# Mutating a nanobody against a DUF3630 family protein

The target is a DUF3630 family protein from Thalassomonas: MSQTSPYLPAKLAFPRQQMITLVFNQYWDQEDIEELSGLIFSVLGQASPKNTVTGADREDIHFYWRDRVYMLYFETNSQSCWIEAEMPENTALLAEMFALLAPALS

The starting nanobody, numbered sequentially along its chain: QVQLVESGGGLVQVGGSLRLSCVVSGSIRSIWNLGWYRQAPGKRREMVADINLLETAWYAGSVKGRFTISRDNAKKTSYLQMNNVKPEDTGVYYCRLQSWDEYWGQGTQVTVSS

Predicted starting complex, target first:
């Protein structure tokens, strides 16, 4: 790793092959989400954000990756970050995403 | 408002070297990935190299071992070092920036001659 972020290494998991969870190395607030999502999207490559829904303590980012739509979620109160497939039938495709994210961000 | 400006293109002899530069200017929130693509006449634009925020690089098989991509985040610049060039490397080389939006440069011509 030639460049580091204060939020890395993160702990990534793929519980029950249903979602990808990310626990960052430092406390983060809603203003940090741009940087955190940028790290994730940069590692994935060819990720295209389509829409963001912003709540008081929450941000939901819809993005395209390899012709499918995924959701990247952030909740500040719980310090939670996770990724799900938008369509349940695409949940198995998260395995490929995890294989890219885990080695790069852990 | 965001502009990508390529430079360093031109004529190079087979087996020679050339270095392309791409400078990003204007207001941009963040720069995730910087890349280089090329297009020869009558062909589709193809990926040559890409480099992410963690400076992990990816290359097309046809250039691996000969070309090197790098980035200078302070200067908002990417570089493509082209070594041991071949006639098939001839084409227009485009800089690509991926962030929340995607941006492309106007292209710079590289011509490999014998």
């Amino acid at each position: 790793m030639s460049q580091t972020s204060p939020y890395l290494p993160a702990k990534l998991a793929f519980p029950r092959q249903q979602m990808i969870t990310l626990v960052f190395n430092q406390y983060w607030d809603q203003e940090d989400i741009e940087e955190l999502s940028g790290l994730i999207f940069s590692v994935l490559g060819q990720a295209s954000p389509k829409n963001t829904v912003t709540g008081a303590d929450r941000e939901d980012i819809h993005f395209y990756w390899r012709d499918r739509v995924y959701m990247l979620y952030f909740e500040t109160n719980s310090q939670s970050c996770w990724i799900e497939a938008e369509m349940p039938e695409n949940t198995a495709l998260l395995a490929e995403m995890f294989a890219l994210l885990a080695p790069a961000l852990s | 408002q965001v502009q990508l400006v390529e430079s360093g293109g031109g004529l190079v002899q087979v087996g020679g070297s050339l270095r392309l530069s791409c400078v990003v200017s204007g207001s941009i929130r963040s720069i995730w990935n910087l890349g280089w693509y090329r297009q020869a006449p009558g062909k589709r634009r193809e990926m040559v190299a890409d480099i992410n925020l963690l400076e992990t690089a990816w290359y097309a098989g046809s250039v691996k071992g000969r070309f090197t991509i790098s980035r200078d985040n302070a200067k908002k610049t990417s570089y493509l070092q082209m070594n041991n060039v071949k006639p098939e490397d001839t084409g227009v080389y485009y800089c690509r920036l991926q962030s929340w939006d995607e941006y492309w440069g106007q292209g710079t011509q590289v011509t490999v001659s014998s």

All structures and effects described here are computed predictions of the binding interface, not measurements.

## Design 1: Asn33Thr and Trp100Tyr

What happens with threonine in CDR1 and a smaller aromatic in CDR3?

Result: The design comes out far behind in the prediction. In the starting nanobody, our first reference, Asn33 hydrogen-bonds to target Ser42, while Trp100 lies against target Pro49 and Ile61. The variant cannot be placed reliably, and either mutation could be responsible.

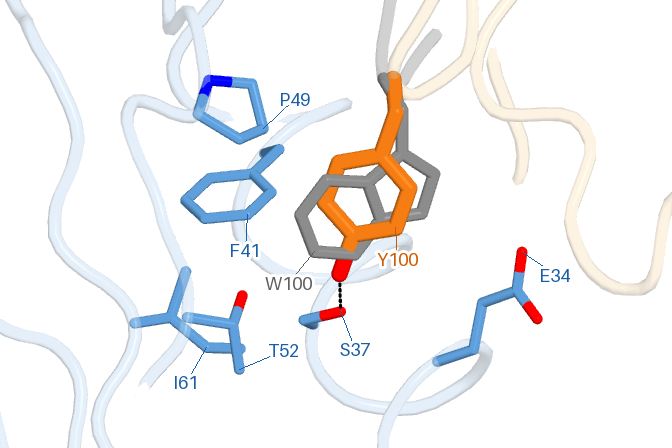
Trp100Tyr near target Phe41, Pro49 and Ile61, with the old side chain gray, the new one orange and target residues blue. Each close-up shows one of several predicted models, with close polar atoms joined by dashes; the description keeps to bonds found in a majority of the models.

## Design 2: Gln98Arg

How does a positive charge fare in CDR3?

Result: Predicted affinity is lower. Arginine keeps glutamine's hydrogen bond to the backbone of target Ala47, so its extra length and charge add no new partner. Meanwhile, binder Asn33 stops packing against target Ser42, which may contribute to the decline.

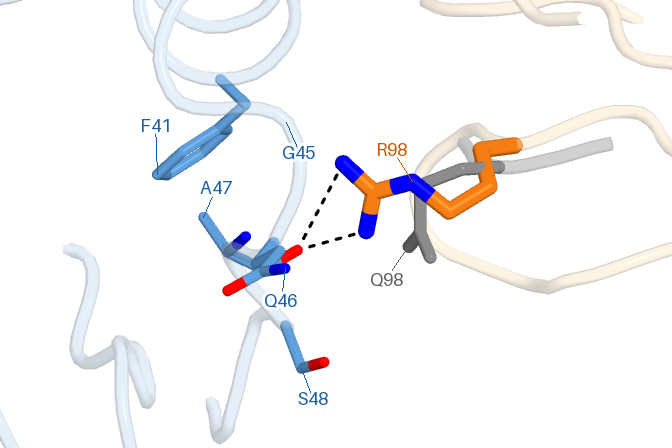
Gln98Arg beside target Gln46, Ala47 and Ser48.

## Design 3: Trp32His

Can histidine stand in for the CDR1 tryptophan?

Result: The calculation strongly disfavors it. Trp32 covers Gly38, Phe41 and Ser42 on a target helix, reaches target Pro49, and makes a backbone hydrogen bond with Ser42. With histidine, no dependable pose emerges. A smaller, more polar ring probably cannot cover this patch, where glycine leaves room for a broad side chain.

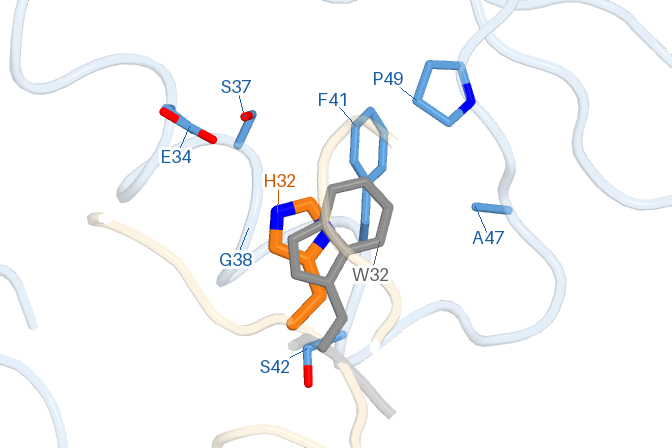
Trp32His near target Gly38, Phe41, Ser42 and Pro49.

## Design 4: Asn52His and Gln98Trp

What do rings at these CDR2 and CDR3 positions do?

Result: Predicted affinity is much lower. Binder Asn52 normally touches target Ser42, and Gln98 bonds to the backbone of target Ala47. Bulky rings might crowd either site, but the variant's pose is too uncertain to tell.

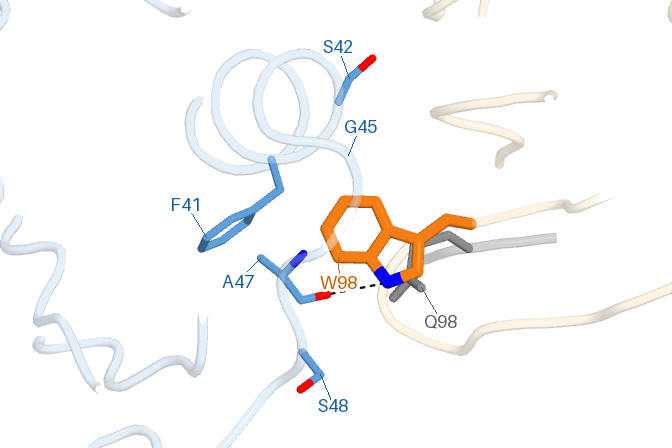
Gln98Trp near target Phe41, Ala47 and Ser48.

## Design 5: Ser30Val and Ile31Leu

How do two neighboring CDR1 mutations fare?

Result: This design comes out ahead in the prediction and becomes the reference. Ser30 only grazes target Glu34, whereas valine settles against it. Position 31 has no consistent contact either way. Valine's added nonpolar surface is a plausible explanation, though the mutations are not separated. The gain comes despite binder Trp32 losing its packing with target Pro49, and binder Asn33 and Leu53 theirs with target Ser42.

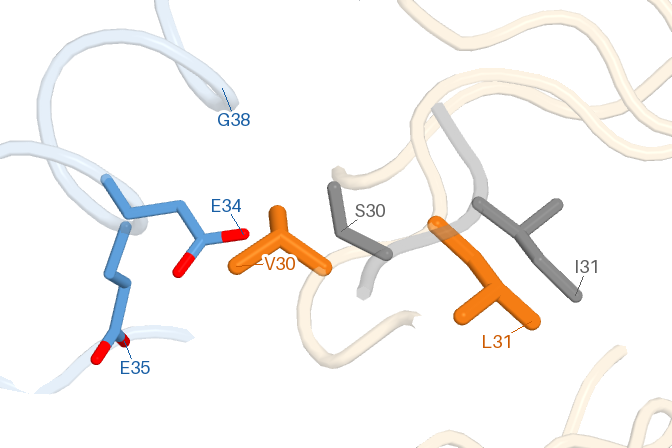
Ser30Val and Ile31Leu near target Glu34, Glu35 and Gly38.

## Design 6: Trp100Met

Can a flexible hydrophobic chain replace the CDR3 tryptophan?

Result: The calculation disfavors it. In the current reference, Trp100 spans target Phe41, Ser48, Pro49, Ile61 and Phe63. Methionine retains only Pro49. Binder Trp32 regains contact with that proline, but the largely nonpolar patch seems to need more coverage than a slender chain offers.

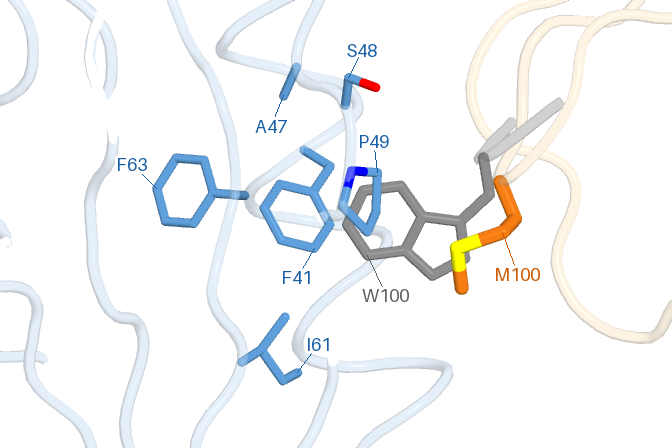
Trp100Met near target Phe41, Pro49, Ile61 and Phe63.

## Design 7: Leu53Met

What does an unbranched side chain do in CDR2?

Result: Predicted affinity is higher, and Met53 joins the reference. Methionine keeps leucine's contacts with target Gly38 and Leu39 and its backbone hydrogen bond to target Ser42, while adding packing against that serine. Binder Trp32 also recovers target Pro49. The longer, more flexible chain may follow the helix surface more closely.

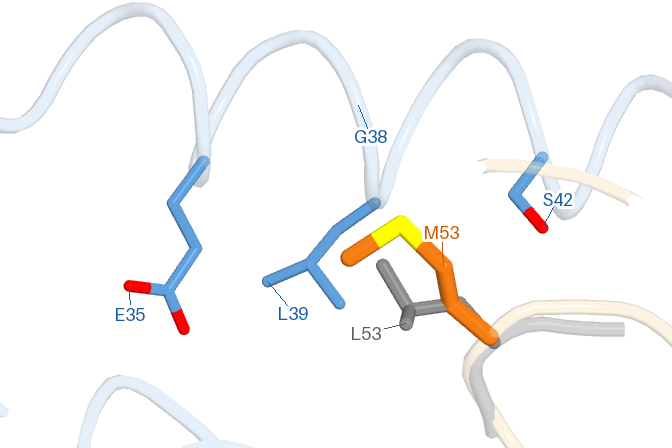
Leu53Met beside target Gly38, Leu39 and Ser42.

## Design 8: Arg29Ser, Val30Asp and Leu54Asp

What follows from removing a positive charge and adding two negative ones?

Result: The design falls far behind in the prediction, and its placement is unresolved. In the reference, Arg29 forms a salt bridge with target Glu34, Val30 rests against target Glu34 and Glu35, and Leu54 meets target Val43 and Ala104. The aspartates would face like charges and a hydrophobic patch, respectively, so either could be costly.

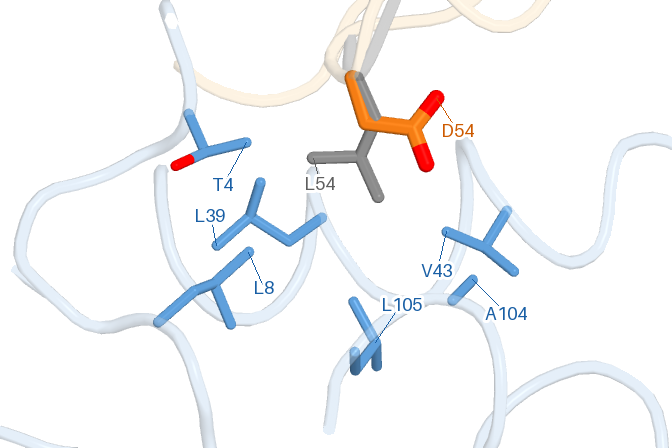
Leu54Asp, laid onto the reference pose, near target Leu8, Val43, Ala104 and Leu105.

## Design 9: Val30Asn

Does a neutral amide suit position 30?

Result: Predicted affinity is lower. Asparagine still touches target Glu34 and Glu35 and even adds a hydrogen bond to Glu34, but binder Trp32 loses its packing with target Ser42. The new bond may not repay that loss or the cost of drawing polar groups out of water.

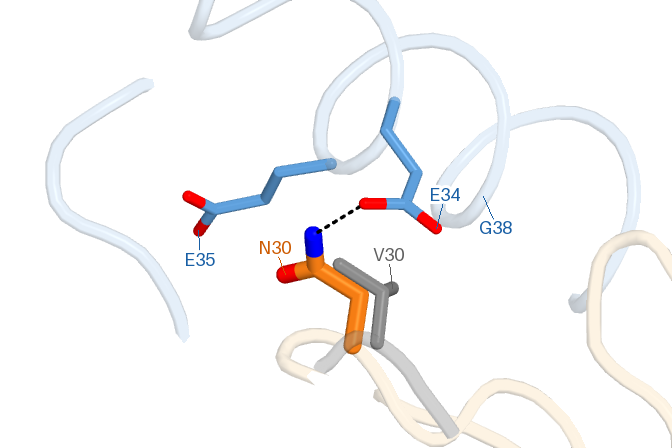
Val30Asn beside target Glu34 and Glu35.

## Design 10: Arg29Leu, Trp32Tyr and Leu54Thr

How does the nanobody respond to three smaller side chains?

Result: It is strongly disfavored by the calculation, which finds no convincing arrangement. The mutations remove the charge paired with target Glu34, shrink the ring over target Gly38 and Phe41, and put a hydroxyl where leucine met target Val43. Tyr32 is a suspect given Design 3, but it is not isolated.

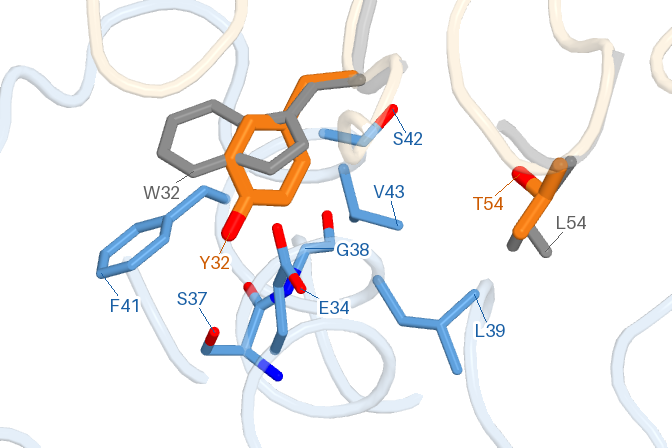
Trp32Tyr and Leu54Thr, laid onto the reference pose, near target Gly38, Phe41, Ser42 and Val43.

## Design 11: Glu55Met, Trp58Ile and Gln98Arg

What happens when two hydrophobic CDR2 mutations accompany arginine in CDR3?

Result: The calculation favors the trio, and all three carry forward. None of the replaced residues holds a consistent contact in the preceding reference. Arg98 restores the hydrogen bond to the backbone of target Ala47, Met55 brushes target Ser2 and Gln3, and Ile58 makes no lasting contact. Gln98Arg alone is disfavored in Design 2, so context may matter, or the other mutations may supply the gain.

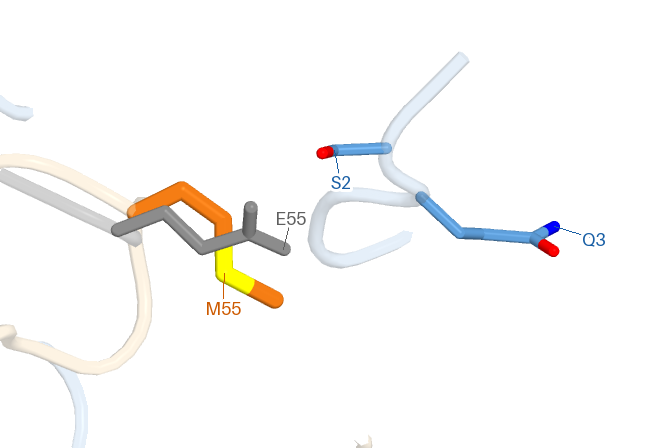
Glu55Met near target Ser2 and Gln3.

## Design 12: Asn52Leu, Leu54Pro and Arg98Pro

How do a leucine and two prolines fare in CDR2 and CDR3?

Result: Predicted affinity is far lower, with no trustworthy pose. The reference's Leu54 now nestles among target Leu8, Val43, Ala104 and Leu105, while its Asn52 touches target Ser42 and Arg98 bonds to target Ala47. Proline restricts the backbone and cannot donate a hydrogen bond, so it may distort either loop. Leu52's contribution is unknown.

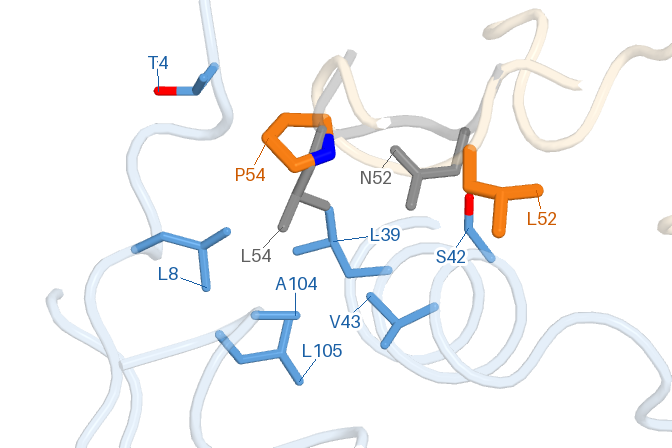
Leu54Pro and Asn52Leu, laid onto the reference pose, near target Ser42, Val43 and Ala104.

## Design 13: Val30Ile, Leu54Glu and Arg98His

What comes of changing one residue in each CDR?

Result: The design lands far behind in the prediction and has no clear binding mode. Glu54 would bring charge into the hydrophobic patch around target Val43 and Leu105, a likely penalty. However, Ile30 also adds bulk beside target Glu34, and His98 may miss the bond to target Ala47.

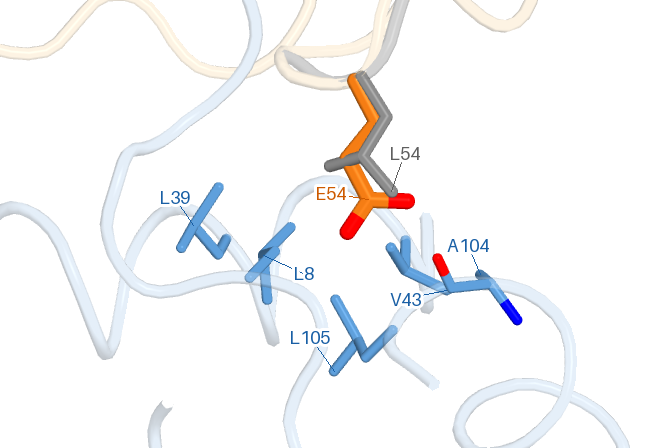
Leu54Glu, laid onto the reference pose, near target Leu8, Val43, Ala104 and Leu105.

## Design 14: Arg29His and Asn33Tyr

How does CDR1 take two new rings?

Result: The calculation disfavors them by a wide margin. His29 loses the salt bridge to target Glu34. Asn33 contacts only target Ser42, while Tyr33 bonds to the target backbone at Phe41, Ser42 and Gly45. Binder Asn52 gains a bond too, and the binder's tryptophans shift: Trp32 leaves target Pro49, and Trp100 trades target Asn51 for Phe41 and Ser48. These contacts do not readily explain so large a decline.

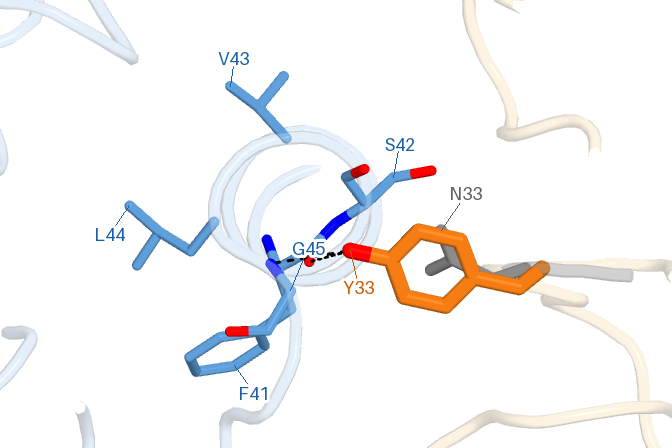
Asn33Tyr beside target Phe41, Ser42 and Gly45.

## Design 15: Met53Leu and Trp100Tyr

What if leucine returns to position 53 alongside tyrosine at 100?

Result: Predicted affinity is lower. Leu53 loses target Gly38. Tyr100 keeps target Pro49 and bonds to target Thr52, but gives up target Asn51 and Ile61. Elsewhere, binder Asn73 bonds to target Gln3 and binder Arg98 meets target Ser48, while binder Val30 loses target Glu35. Reduced packing at both mutated sites fits Designs 6 and 7, though their shares cannot be separated.

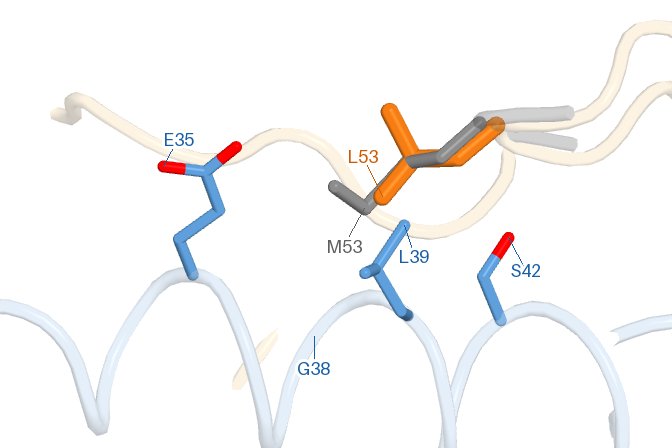
Met53Leu beside target Gly38, Leu39 and Ser42.

## Design 16: Val30Tyr and Asn52Pro

What do an aromatic in CDR1 and a proline in CDR2 do together?

Result: The pair comes out well behind in the prediction, without a credible pose. Tyrosine may be too large for valine's spot against target Glu34 and Glu35, or proline may reshape the loop where binder Asn52 meets target Ser42.

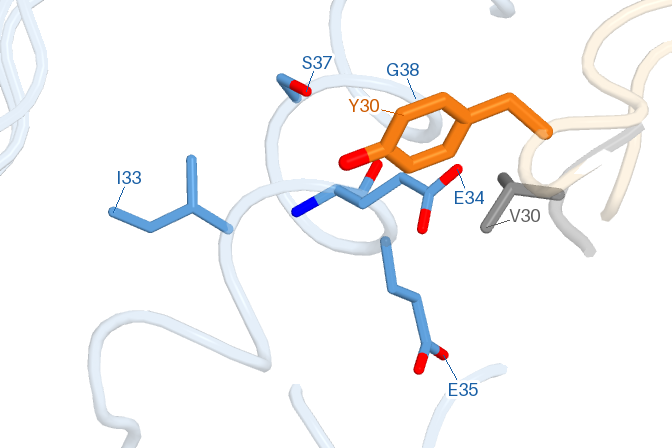
Val30Tyr, laid onto the reference pose, near target Glu34, Glu35 and Gly38.

## Design 17: Arg29His

What does histidine at position 29 do alone?

Result: Predicted affinity is essentially unchanged, and the reference stays. The salt bridge to target Glu34 disappears with no stable contact replacing it, so it seems to contribute little, perhaps because water competes for both charges. This points to Asn33Tyr, alone or in combination, as the problem in Design 14.

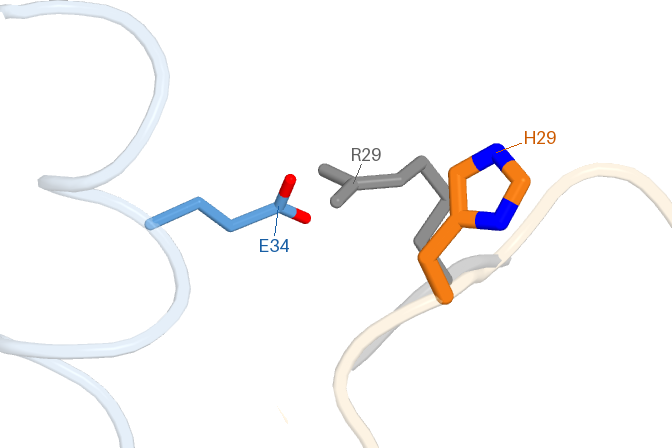
Arg29His near target Glu34.

## The final sequence

Design 11 is the best overall: QVQLVESGGGLVQVGGSLRLSCVVSGSIRVLWNLGWYRQAPGKRREMVADINMLMTAIYAGSVKGRFTISRDNAKKTSYLQMNNVKPEDTGVYYCRLRSWDEYWGQGTQVTVSS

It carries Ser30Val, Ile31Leu, Leu53Met, Glu55Met, Trp58Ile and Gln98Arg. Its predicted affinity is far higher than the starting nanobody's, and its interface is modelled with confidence.

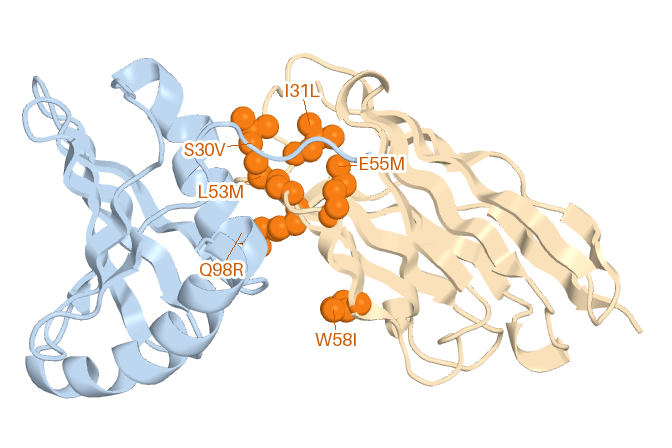
The final complex, with the target pale blue, the binder pale orange and side chains that differ from the start as orange spheres.

## What this target wants from a binder

The predictions favor close, largely nonpolar coverage of the target helix around Gly38 and Ser42 and the strand surface beside it. Single mutations give the clearest guidance. The binder does best with tryptophan at 32 over target Gly38 and Phe41, tryptophan at 100 against target Pro49 and Ile61, and methionine at 53 along target Leu39 and Ser42. At 30, compact valine is favored over asparagine beside target Glu34 and Glu35.

Combined mutations suggest, less firmly, keeping the binder's small polar Asn33 and Asn52 next to target Ser42, and hydrophobic Leu54 against target Val43, Ala104 and Leu105. Binder Arg98 bonds to the backbone of target Ala47, but is favored only in combination. Binder Arg29 can give way to histidine at little predicted cost.

The calculations argue against shrinking either interface tryptophan and, more tentatively, against acidic residues at binder positions 30 and 54, bulky rings at 30, 33 or 52, and prolines in the contacting loops. Here, an extra hydrogen bond does not reliably make up for lost packing.